Interviewer: How does a binder grip a mostly helical surface where charged side chains surround small hydrophobic patches? That is the problem posed by a DUF1904 family protein from Coprococcus catus.

The target sequence is: MPFIRTTTNVNLAVDQEKRLRTGTAELVRDILNKDPIRMMTAYEGNIHLCRGGDDRRNVPTAFVECKFFGGGGYEVFEAFDKAMHELYRNVLSIQPQDLYIKYEVIYGWDEPAKIFKI

The starting nanobody is: EVQLVESGGGLVQPGGSLRLSCAASGVTFSAFIMGWFRQAPGKGREFVATHSVSGGDYRTNYADSVKGRFTISRDNAGNSVYLQMNSLRAEDTAVYYCLFIRLGDSPDSAVRSYWGQGTQVTVSS

Predicted structure:
């Protein structure tokens, strides 16, 4: 079950968020072989981002956090990483050097309590 | 409509070679990811290799199980991707699928992916 959070200084339009969300779902399905129905995404736009103490106001910038329960090897994440960079470049005009993506594989993932009915 | 057509699968002995091809038909486009995935009997689909383009840079990625034996390449003019498979093993027996990913051409779609129908590779003595 993927959770993917985007923090960006870009002021996200509704259609930009939709394009990121749908594009991310396709990449998760096709590259990572995970079900997008179980994916959650979060978007935080218009955030003051700094890098090395420098304010990034005029340079489109993002930090993306990806959490997965289980996963492929490093090689499939590298392929996904390249695809995500193209997605953010196309939608938000964020250049590869200005997009940071963190990948975490976690040991536990709960589902809603009503799933435990027998 | 874009269709991907795989070819080059077949029956081969262990240690043999095959070359898979995948060609896009229809509208010419520039895919930023072209790749190969495979599915063995009773297993899920697994990553084999990708050729990706980002900002003018090209990269190839391979699953550990195929490194040094398989080589991915692309033909920019023909919208085609190839997988040269050498030193084939019984474990390589699977249906091989090609994947193309391009930028979307609508306001509602930022990426578009296309899958081939698959080609059978069987490695058996």
């Amino acid at each position: 079950m993927p959770f993917i959070r985007t923090t960006t200084n870009v002021n996200l339009a509704v259609d930009q968020e939709k394009r990121l969300r749908t594009g991310t779902a396709e990449l998760v399905r096709d590259i990572l072989n995970k079900d997008p129905i179980r994916m959650m995404t979060a978007y935080e736009g218009n955030i003051h981002l700094c890098r090395g103490g420098d304010d990034r106001r005029n340079v489109p910038t993002a930090f993306v956090e990806c959490k997965f329960f289980g996963g492929g090897g490093y090689e499939v994440f590298e392929a996904f990483d390249k695809a995500m960079h193209e997605l953010y470049r196309n939608v938000l005009s964020i250049q590869p050097q200005d997009l940071y993506i963190k990948y975490e594989v976690i040991y536990g993932w709960d589902e809603p309590a009503k799933i435990f009915k027998i | 409509e874009v269709q991907l057509v795989e070819s080059g699968g077949g029956l081969v002995q262990p240690g043999g070679s095959l070359r898979l091809s995948c060609a896009a038909s229809g509208v010419t486009f520039s895919a930023f990811i072209m790749g190969w995935f495979r599915q063995a009997p009773g297993k899920g689909r697994e990553f084999v290799a990708t050729h990706s383009v980002s900002g003018g840079d090209y990269r190839t990625n391979y699953a550990d199980s195929v490194k040094g034996r398989f080589t991915i390449s692309r033909d920019n003019a023909g919208n085609s991707v190839y997988l040269q498979m050498n030193s084939l093993r019984a474990e390589d027996t699977a249906v091989y699928y090609c994947l193309f990913i391009r930028l979307g051409d609508s306001p509602d779609s930022a990426v578009r992916s296309y899958w081939g129908q698959g080609t059978q590779v069987t490695v058996s003595s």

Numbering runs sequentially along each chain, not by an antibody scheme. Where does the nanobody sit?

Designer: Its CDR3 lies along the target from Lys18 to Ile31, while CDR1, CDR2 and part of the framework cover the helix around target Glu75 to Glu86. All structures and outcomes here are computed, so experiments might show something different.

Interviewer: What would you expect from changing binder Gly55 to Val and Arg59 to Gln in CDR2, with Leu99 to Val in CDR3?

Designer: Probably much weaker binding. Gly55 grazes target Arg89, Arg59 lies against the like-charged target Lys82, and Leu99 rests on target Asp30. The candidate finds no reliable placement, so I can't single out a cause.

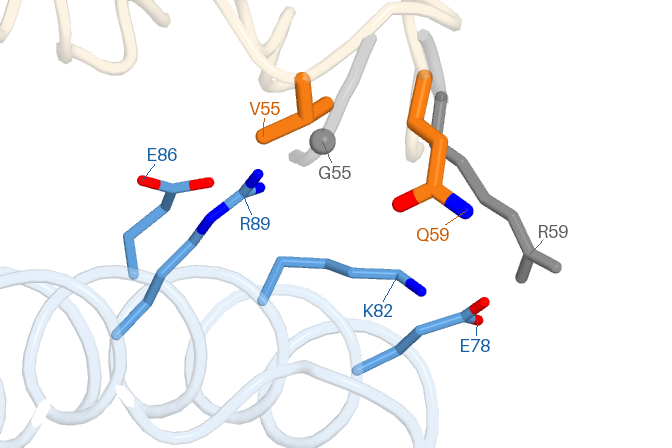
Arg59 to Gln and Gly55 to Val near target Glu78, Lys82, Glu86 and Arg89, with old side chains gray, new ones orange and target residues blue. Each close-up shows one of several predicted models, with close polar atoms joined by dashes; the discussion ignores those that don't recur across predictions.

Interviewer: What's the verdict on Thr50 to Gly with Gly55 to Pro, both in CDR2?

Designer: Unfavorable: far weaker predicted binding, with no dependable pose. Glycine removes the side chain that rests on target Ala79, and proline restricts a previously flexible backbone. Either could be responsible.

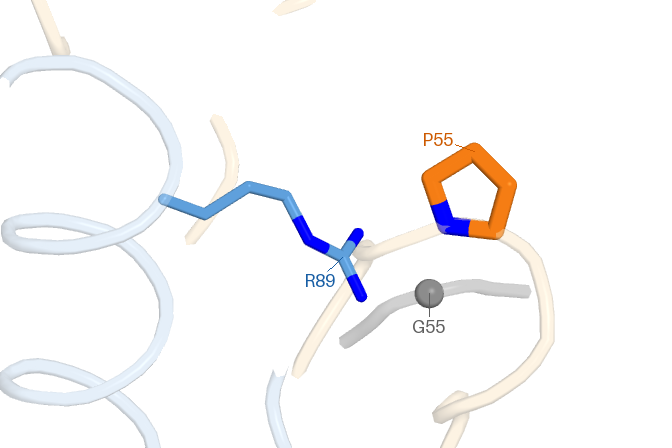
Gly55 to Pro beside target Arg89.

Interviewer: How does Leu103 to Gln in CDR3 look?

Designer: Poor; predicted binding deteriorates sharply. Leu103 sits against target Asn90, and with glutamine the complex is no longer modelled convincingly. I infer that leucine's nonpolar shape matters, even beside a polar partner.

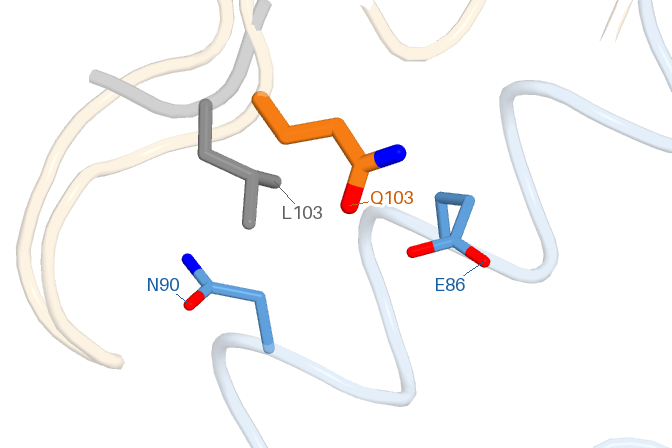
Leu103 to Gln near target Glu86 and Asn90.

Interviewer: Does Arg112 to Glu in CDR3 push affinity up or down?

Designer: Down, in the prediction. Arg112 only brushes target Glu26, and glutamate keeps no stable contact, perhaps because the acids repel. Binder Ser113 also loses its backbone hydrogen bond to Glu26, while binder Asp108 loses its packing on target Lys18 and its backbone bond to target Thr22. The starting design remains the running best.

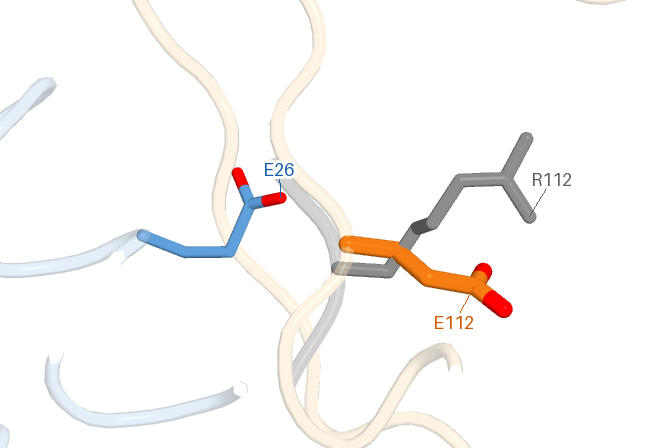
Arg112 to Glu beside target Glu26.

Interviewer: Your verdict on Gly104 to Thr in CDR3?

Designer: Predicted to be beneficial, and it becomes the running best. Glycine makes no lasting contact, whereas Thr104 hydrogen-bonds to target Arg19 through its backbone. Threonine may therefore help by shaping the loop. Nearby, binder Ser109 gains a hydrogen bond to target Glu26 as binder Ser113 gives up its side-chain bond there.

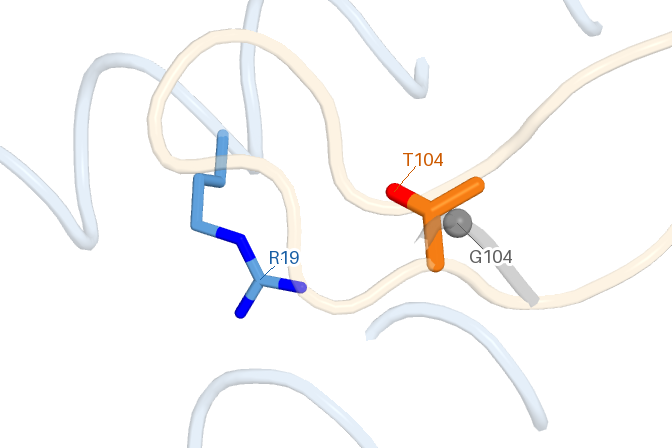
Gly104 to Thr beside target Arg19.

Interviewer: Gain, loss or no change from Leu103 to Phe?

Designer: A large predicted loss. Leucine's fit against target Asn90 gives way to no credible pose. Phenylalanine is hydrophobic too, so size and shape seem to count as well.

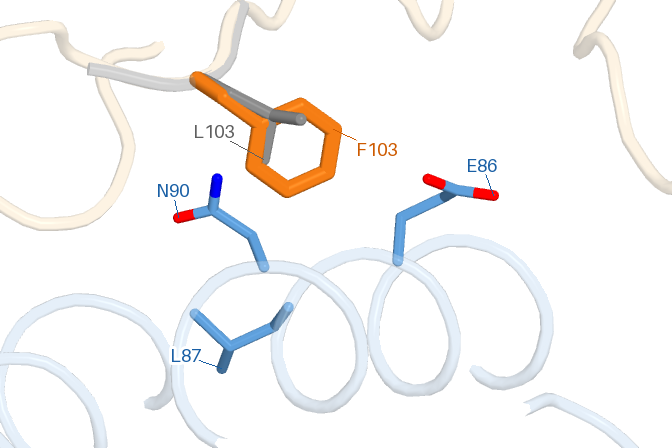
Leu103 to Phe near target Glu86, Leu87 and Asn90.

Interviewer: What do you expect from Asp105 to Ser, Ser109 to Ala and Ala110 to Gly, all in CDR3?

Designer: Probably stronger binding, so all three join the running best. Position 105 skims target Arg19 before and after. Ala109 trades serine's bond with target Glu26 for a backbone bond to Arg19. Where Ala110 leaned on Arg19, Gly110 bonds to its backbone and to target Asn90.

Binder Thr104 now reaches Asn90 too, binder Leu103 adds contact with target Glu86, and binder Val111 shifts from Glu26 to target Leu27. Smaller side chains may let the backbone settle closer, though no single change can take the credit.

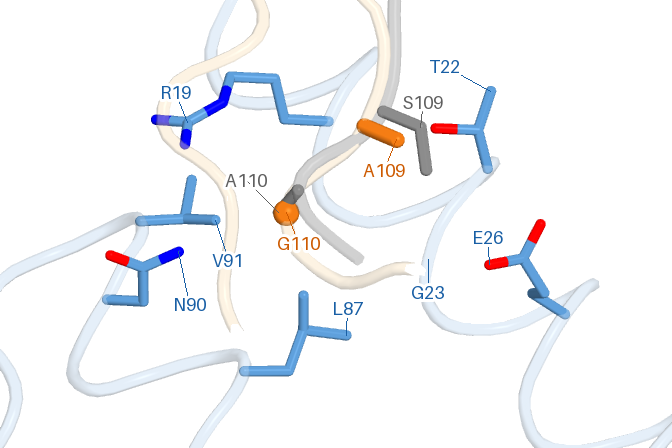
Ala110 to Gly and Ser109 to Ala near target Arg19, Thr22, Glu26 and Asn90.

Interviewer: And the binding verdict on Leu103 to Val with Arg112 to Asn?

Designer: Unfavorable: much weaker binding is predicted. Valine still meets target Glu86 and Asn90, and asparagine, like arginine, only grazes target Glu26. However, binder Gly110 loses its backbone bond to Asn90. The loop may be seated less well, but the contacts hardly explain so large a drop.

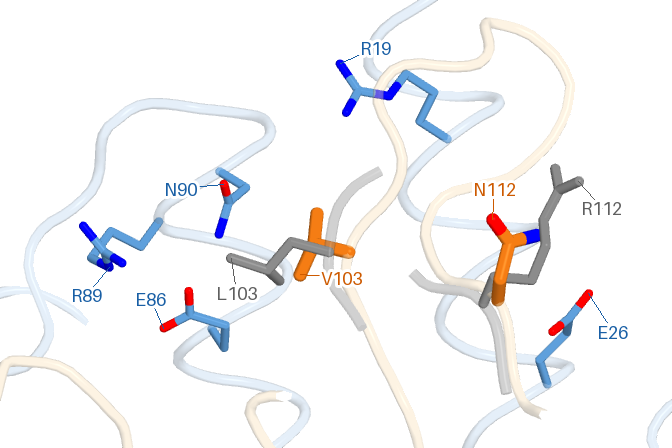
Leu103 to Val and Arg112 to Asn near target Arg19, Glu26, Glu86 and Asn90.

Interviewer: How do Ile101 to Met and Ser106 to Gly in CDR3 look?

Designer: Poor; modelled binding falls steeply, and the nanobody docks differently. Ile101 covers target Leu27 and Ile31, but methionine keeps only Leu27. Ser106 has a backbone hydrogen bond to target Arg19, whereas glycine holds on to nothing. Either loss could matter.

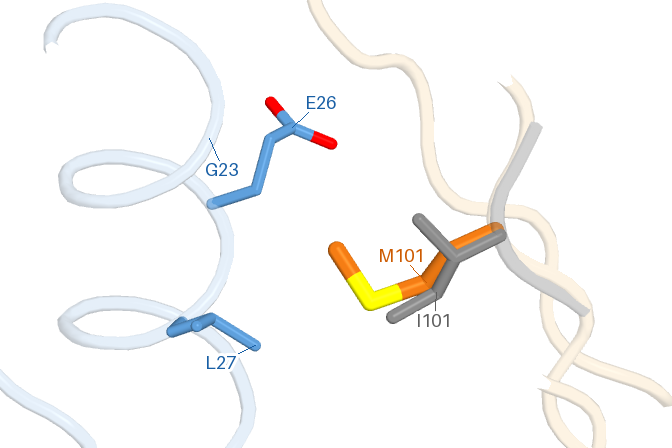
Ile101 to Met near target Gly23, Glu26 and Leu27, with the old binder laid onto the new pose.

Interviewer: Up or down for Ser52 to Trp in CDR2 with Ser113 to Gln in CDR3?

Designer: Far down, by prediction, with no trustworthy pose. Ser52 sits against target Lys82, while Ser113 hydrogen-bonds to target Glu26 and Asp30. Both replacements are larger, so crowding at either site is plausible.

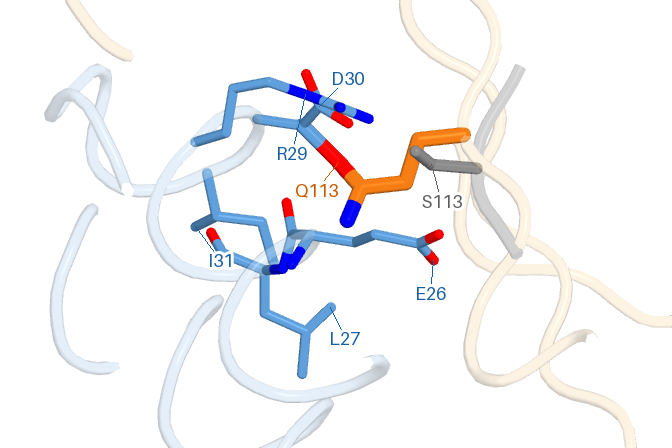
Ser113 to Gln near target Glu26, Arg29 and Asp30.

Interviewer: Verdict on Phe32 to Leu in CDR1, Ser54 to Arg in CDR2 and Asp108 to Tyr in CDR3?

Designer: Detrimental, as modelled. Leu32 keeps the contacts with target Ala83 and Glu86. Arg54 replaces serine's hydrogen bonds to target Lys82 and Glu86 with a salt bridge to Glu86. Tyr108 still touches target Lys18 and Thr22 but cannot form aspartate's salt bridge with the lysine. The new charge pair may not repay what is lost, though the effects can't be separated.

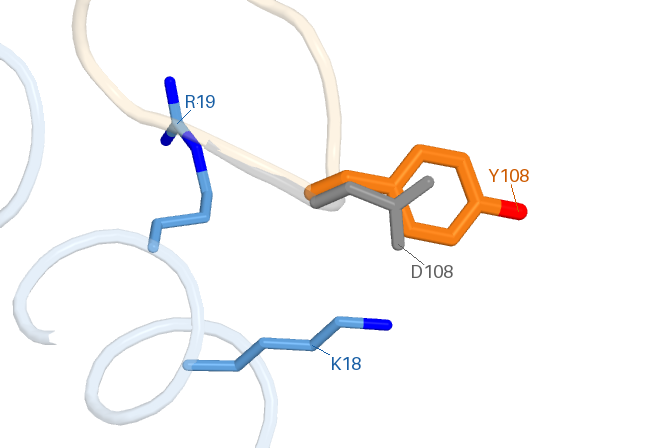
Asp108 to Tyr near target Lys18 and Arg19.

Interviewer: Gain, loss or no change from Ser106 to Gly alone?

Designer: A large computed loss, leaving no reliable placement. Serine bonds to target Arg19 through its backbone, which glycine could also do in principle, so added flexibility may be the trouble. This change could be enough to explain the earlier result with Ile101 to Met.

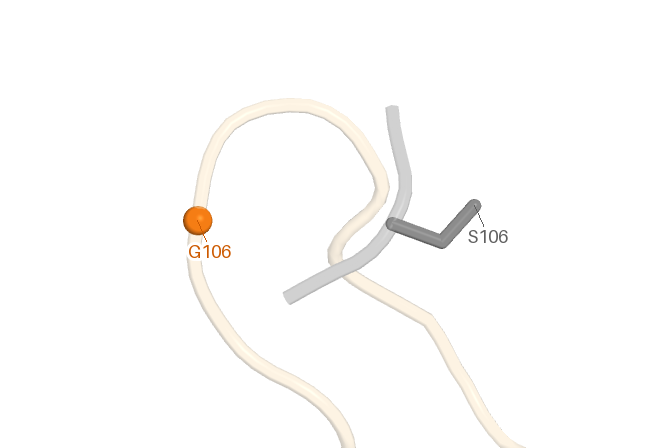
Ser106 to Gly on the earlier design's pose, with no target residue close enough to be drawn.

Interviewer: What would Ser105 to Gly, next door, do?

Designer: Probably nothing, and serine stays. Both residues only skim target Arg19, so this side chain appears to contribute little.

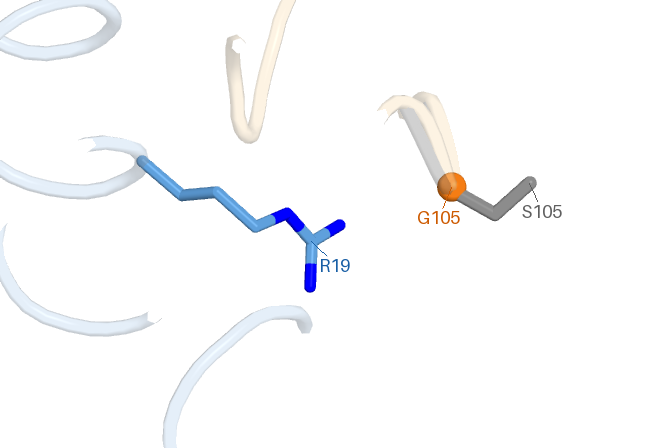
Ser105 to Gly beside target Arg19.

Interviewer: What's the verdict on Phe32 to Ile in CDR1?

Designer: Favorable: stronger predicted binding, giving a new running best. Isoleucine meets target Ala83 and Glu86 just as phenylalanine does, and the differences lie elsewhere. Binder Ser54 now nestles against Glu86, and the backbone of binder Gly55 bonds to it. In the framework, Asn61 bonds to target Glu75, while Asp64 no longer crowds that like charge. The compact, branched side chain may let this face sit closer.

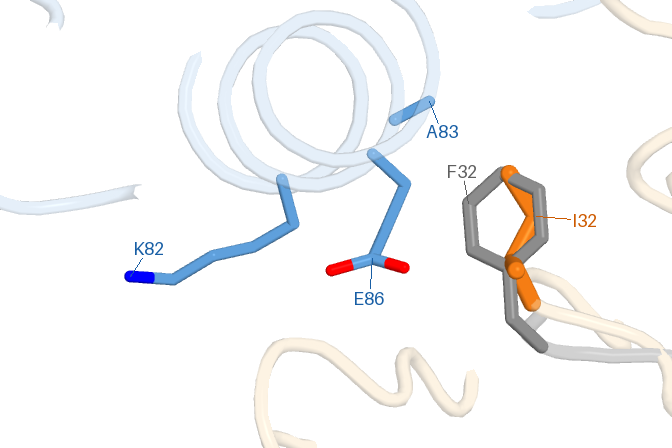
Phe32 to Ile near target Lys82, Ala83 and Glu86.

Interviewer: How does Arg59 to Pro in CDR2 look?

Designer: Poor; predicted binding declines. In the running best, Arg59 lies against target Glu78 and forms a salt bridge with it, whereas proline scarcely reaches target Lys82. The neighboring gains just described also reverse, suggesting that proline disturbs the local backbone or leaves a gap.

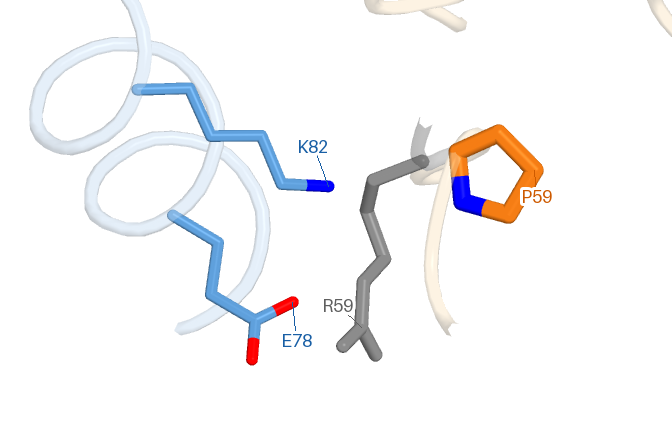
Arg59 to Pro near target Glu78 and Lys82.

Interviewer: Do Ser52 to Lys and Asp108 to Ile push affinity up or down?

Designer: Sharply down, in the model, with no convincing complex. The new lysine puts positive charge where serine touches target Lys82, and isoleucine cannot keep aspartate's salt bridge to target Lys18. Either might be to blame.

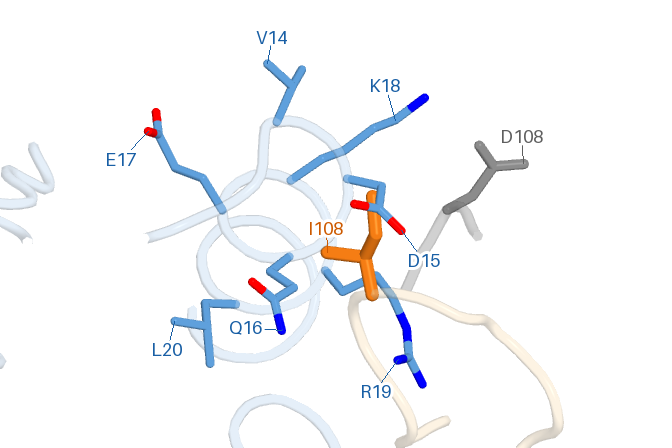
Asp108 to Ile near target Asp15, Lys18 and Arg19.

Interviewer: Verdict on Ile33 to Leu in CDR1 with Arg59 to Phe?

Designer: Beneficial, by prediction, and both are kept. Position 33 switches from target Ala83 to target Ile31. Phe59 gives up the salt bridge with target Glu78 and lies against target Lys82, whose long hydrocarbon stem can suit an aromatic ring. Binder Ser113 loses some packing on target Asp30. Either change may drive the gain, but that salt bridge appears dispensable.

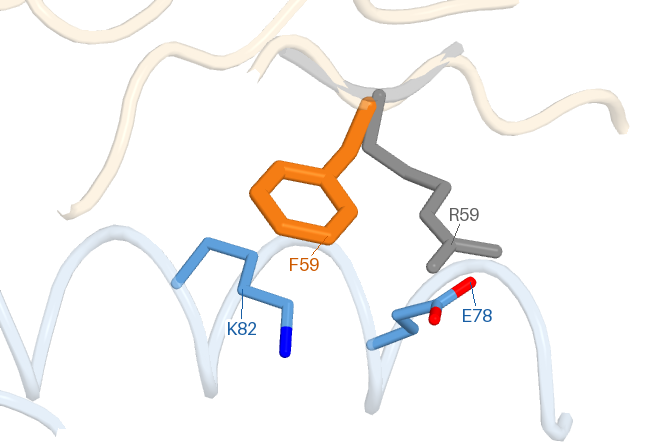
Arg59 to Phe near target Glu78 and Lys82.

Interviewer: Which design comes out best overall?

Designer: That one, with a confidently modelled interface and far better predicted binding than the start. It carries Phe32 to Ile, Ile33 to Leu, Arg59 to Phe, Gly104 to Thr, Asp105 to Ser, Ser109 to Ala and Ala110 to Gly.

Its sequence is: EVQLVESGGGLVQPGGSLRLSCAASGVTFSAILMGWFRQAPGKGREFVATHSVSGGDYFTNYADSVKGRFTISRDNAGNSVYLQMNSLRAEDTAVYYCLFIRLTSSPDAGVRSYWGQGTQVTVSS

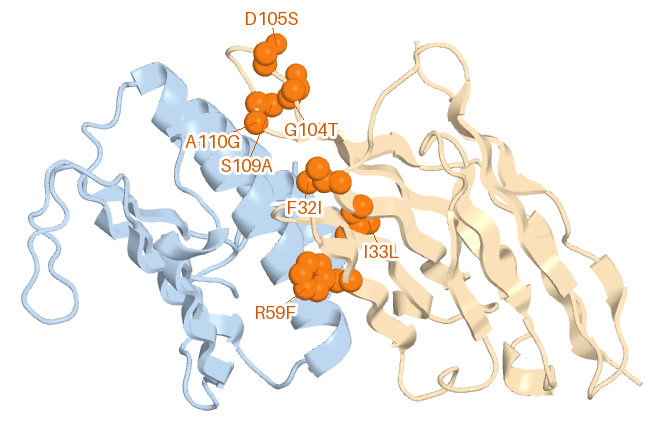
The whole final complex, with the target pale blue, the binder pale orange and side chains that differ from the start as orange spheres.

Interviewer: So what does this target want from a binder?

Designer: The predictions favor a CDR3 whose backbone hydrogen-bonds to target Arg19 and Asn90, with binder Thr104, Ser106 and small residues at 109 and 110. They favor leucine at binder position 103, and hydrophobic cover for target Leu27 and Ile31 from binder Leu33, Phe37, Ile101 and Val111. Along the other helix, binder Ile32 suits target Ala83, and binder Phe59 lies on target Lys82.

The favored polar contacts pair binder Asp108 with target Lys18, binder Ser54 with target Glu86, and binder Ser113 with target Glu26 and Asp30. Framework Arg45 bonds to target Asn33, Lys67 to target Glu75 and Trp115 to target Asp30, though these positions are never varied.

In the binder, the predictions argue against glutamine or phenylalanine at 103, glycine at 106, glutamate at 112 and proline at 59. Enlarging Ser52 or Ser113, or replacing Gly55 or Asp108, also looks risky, but that evidence comes only from combined changes.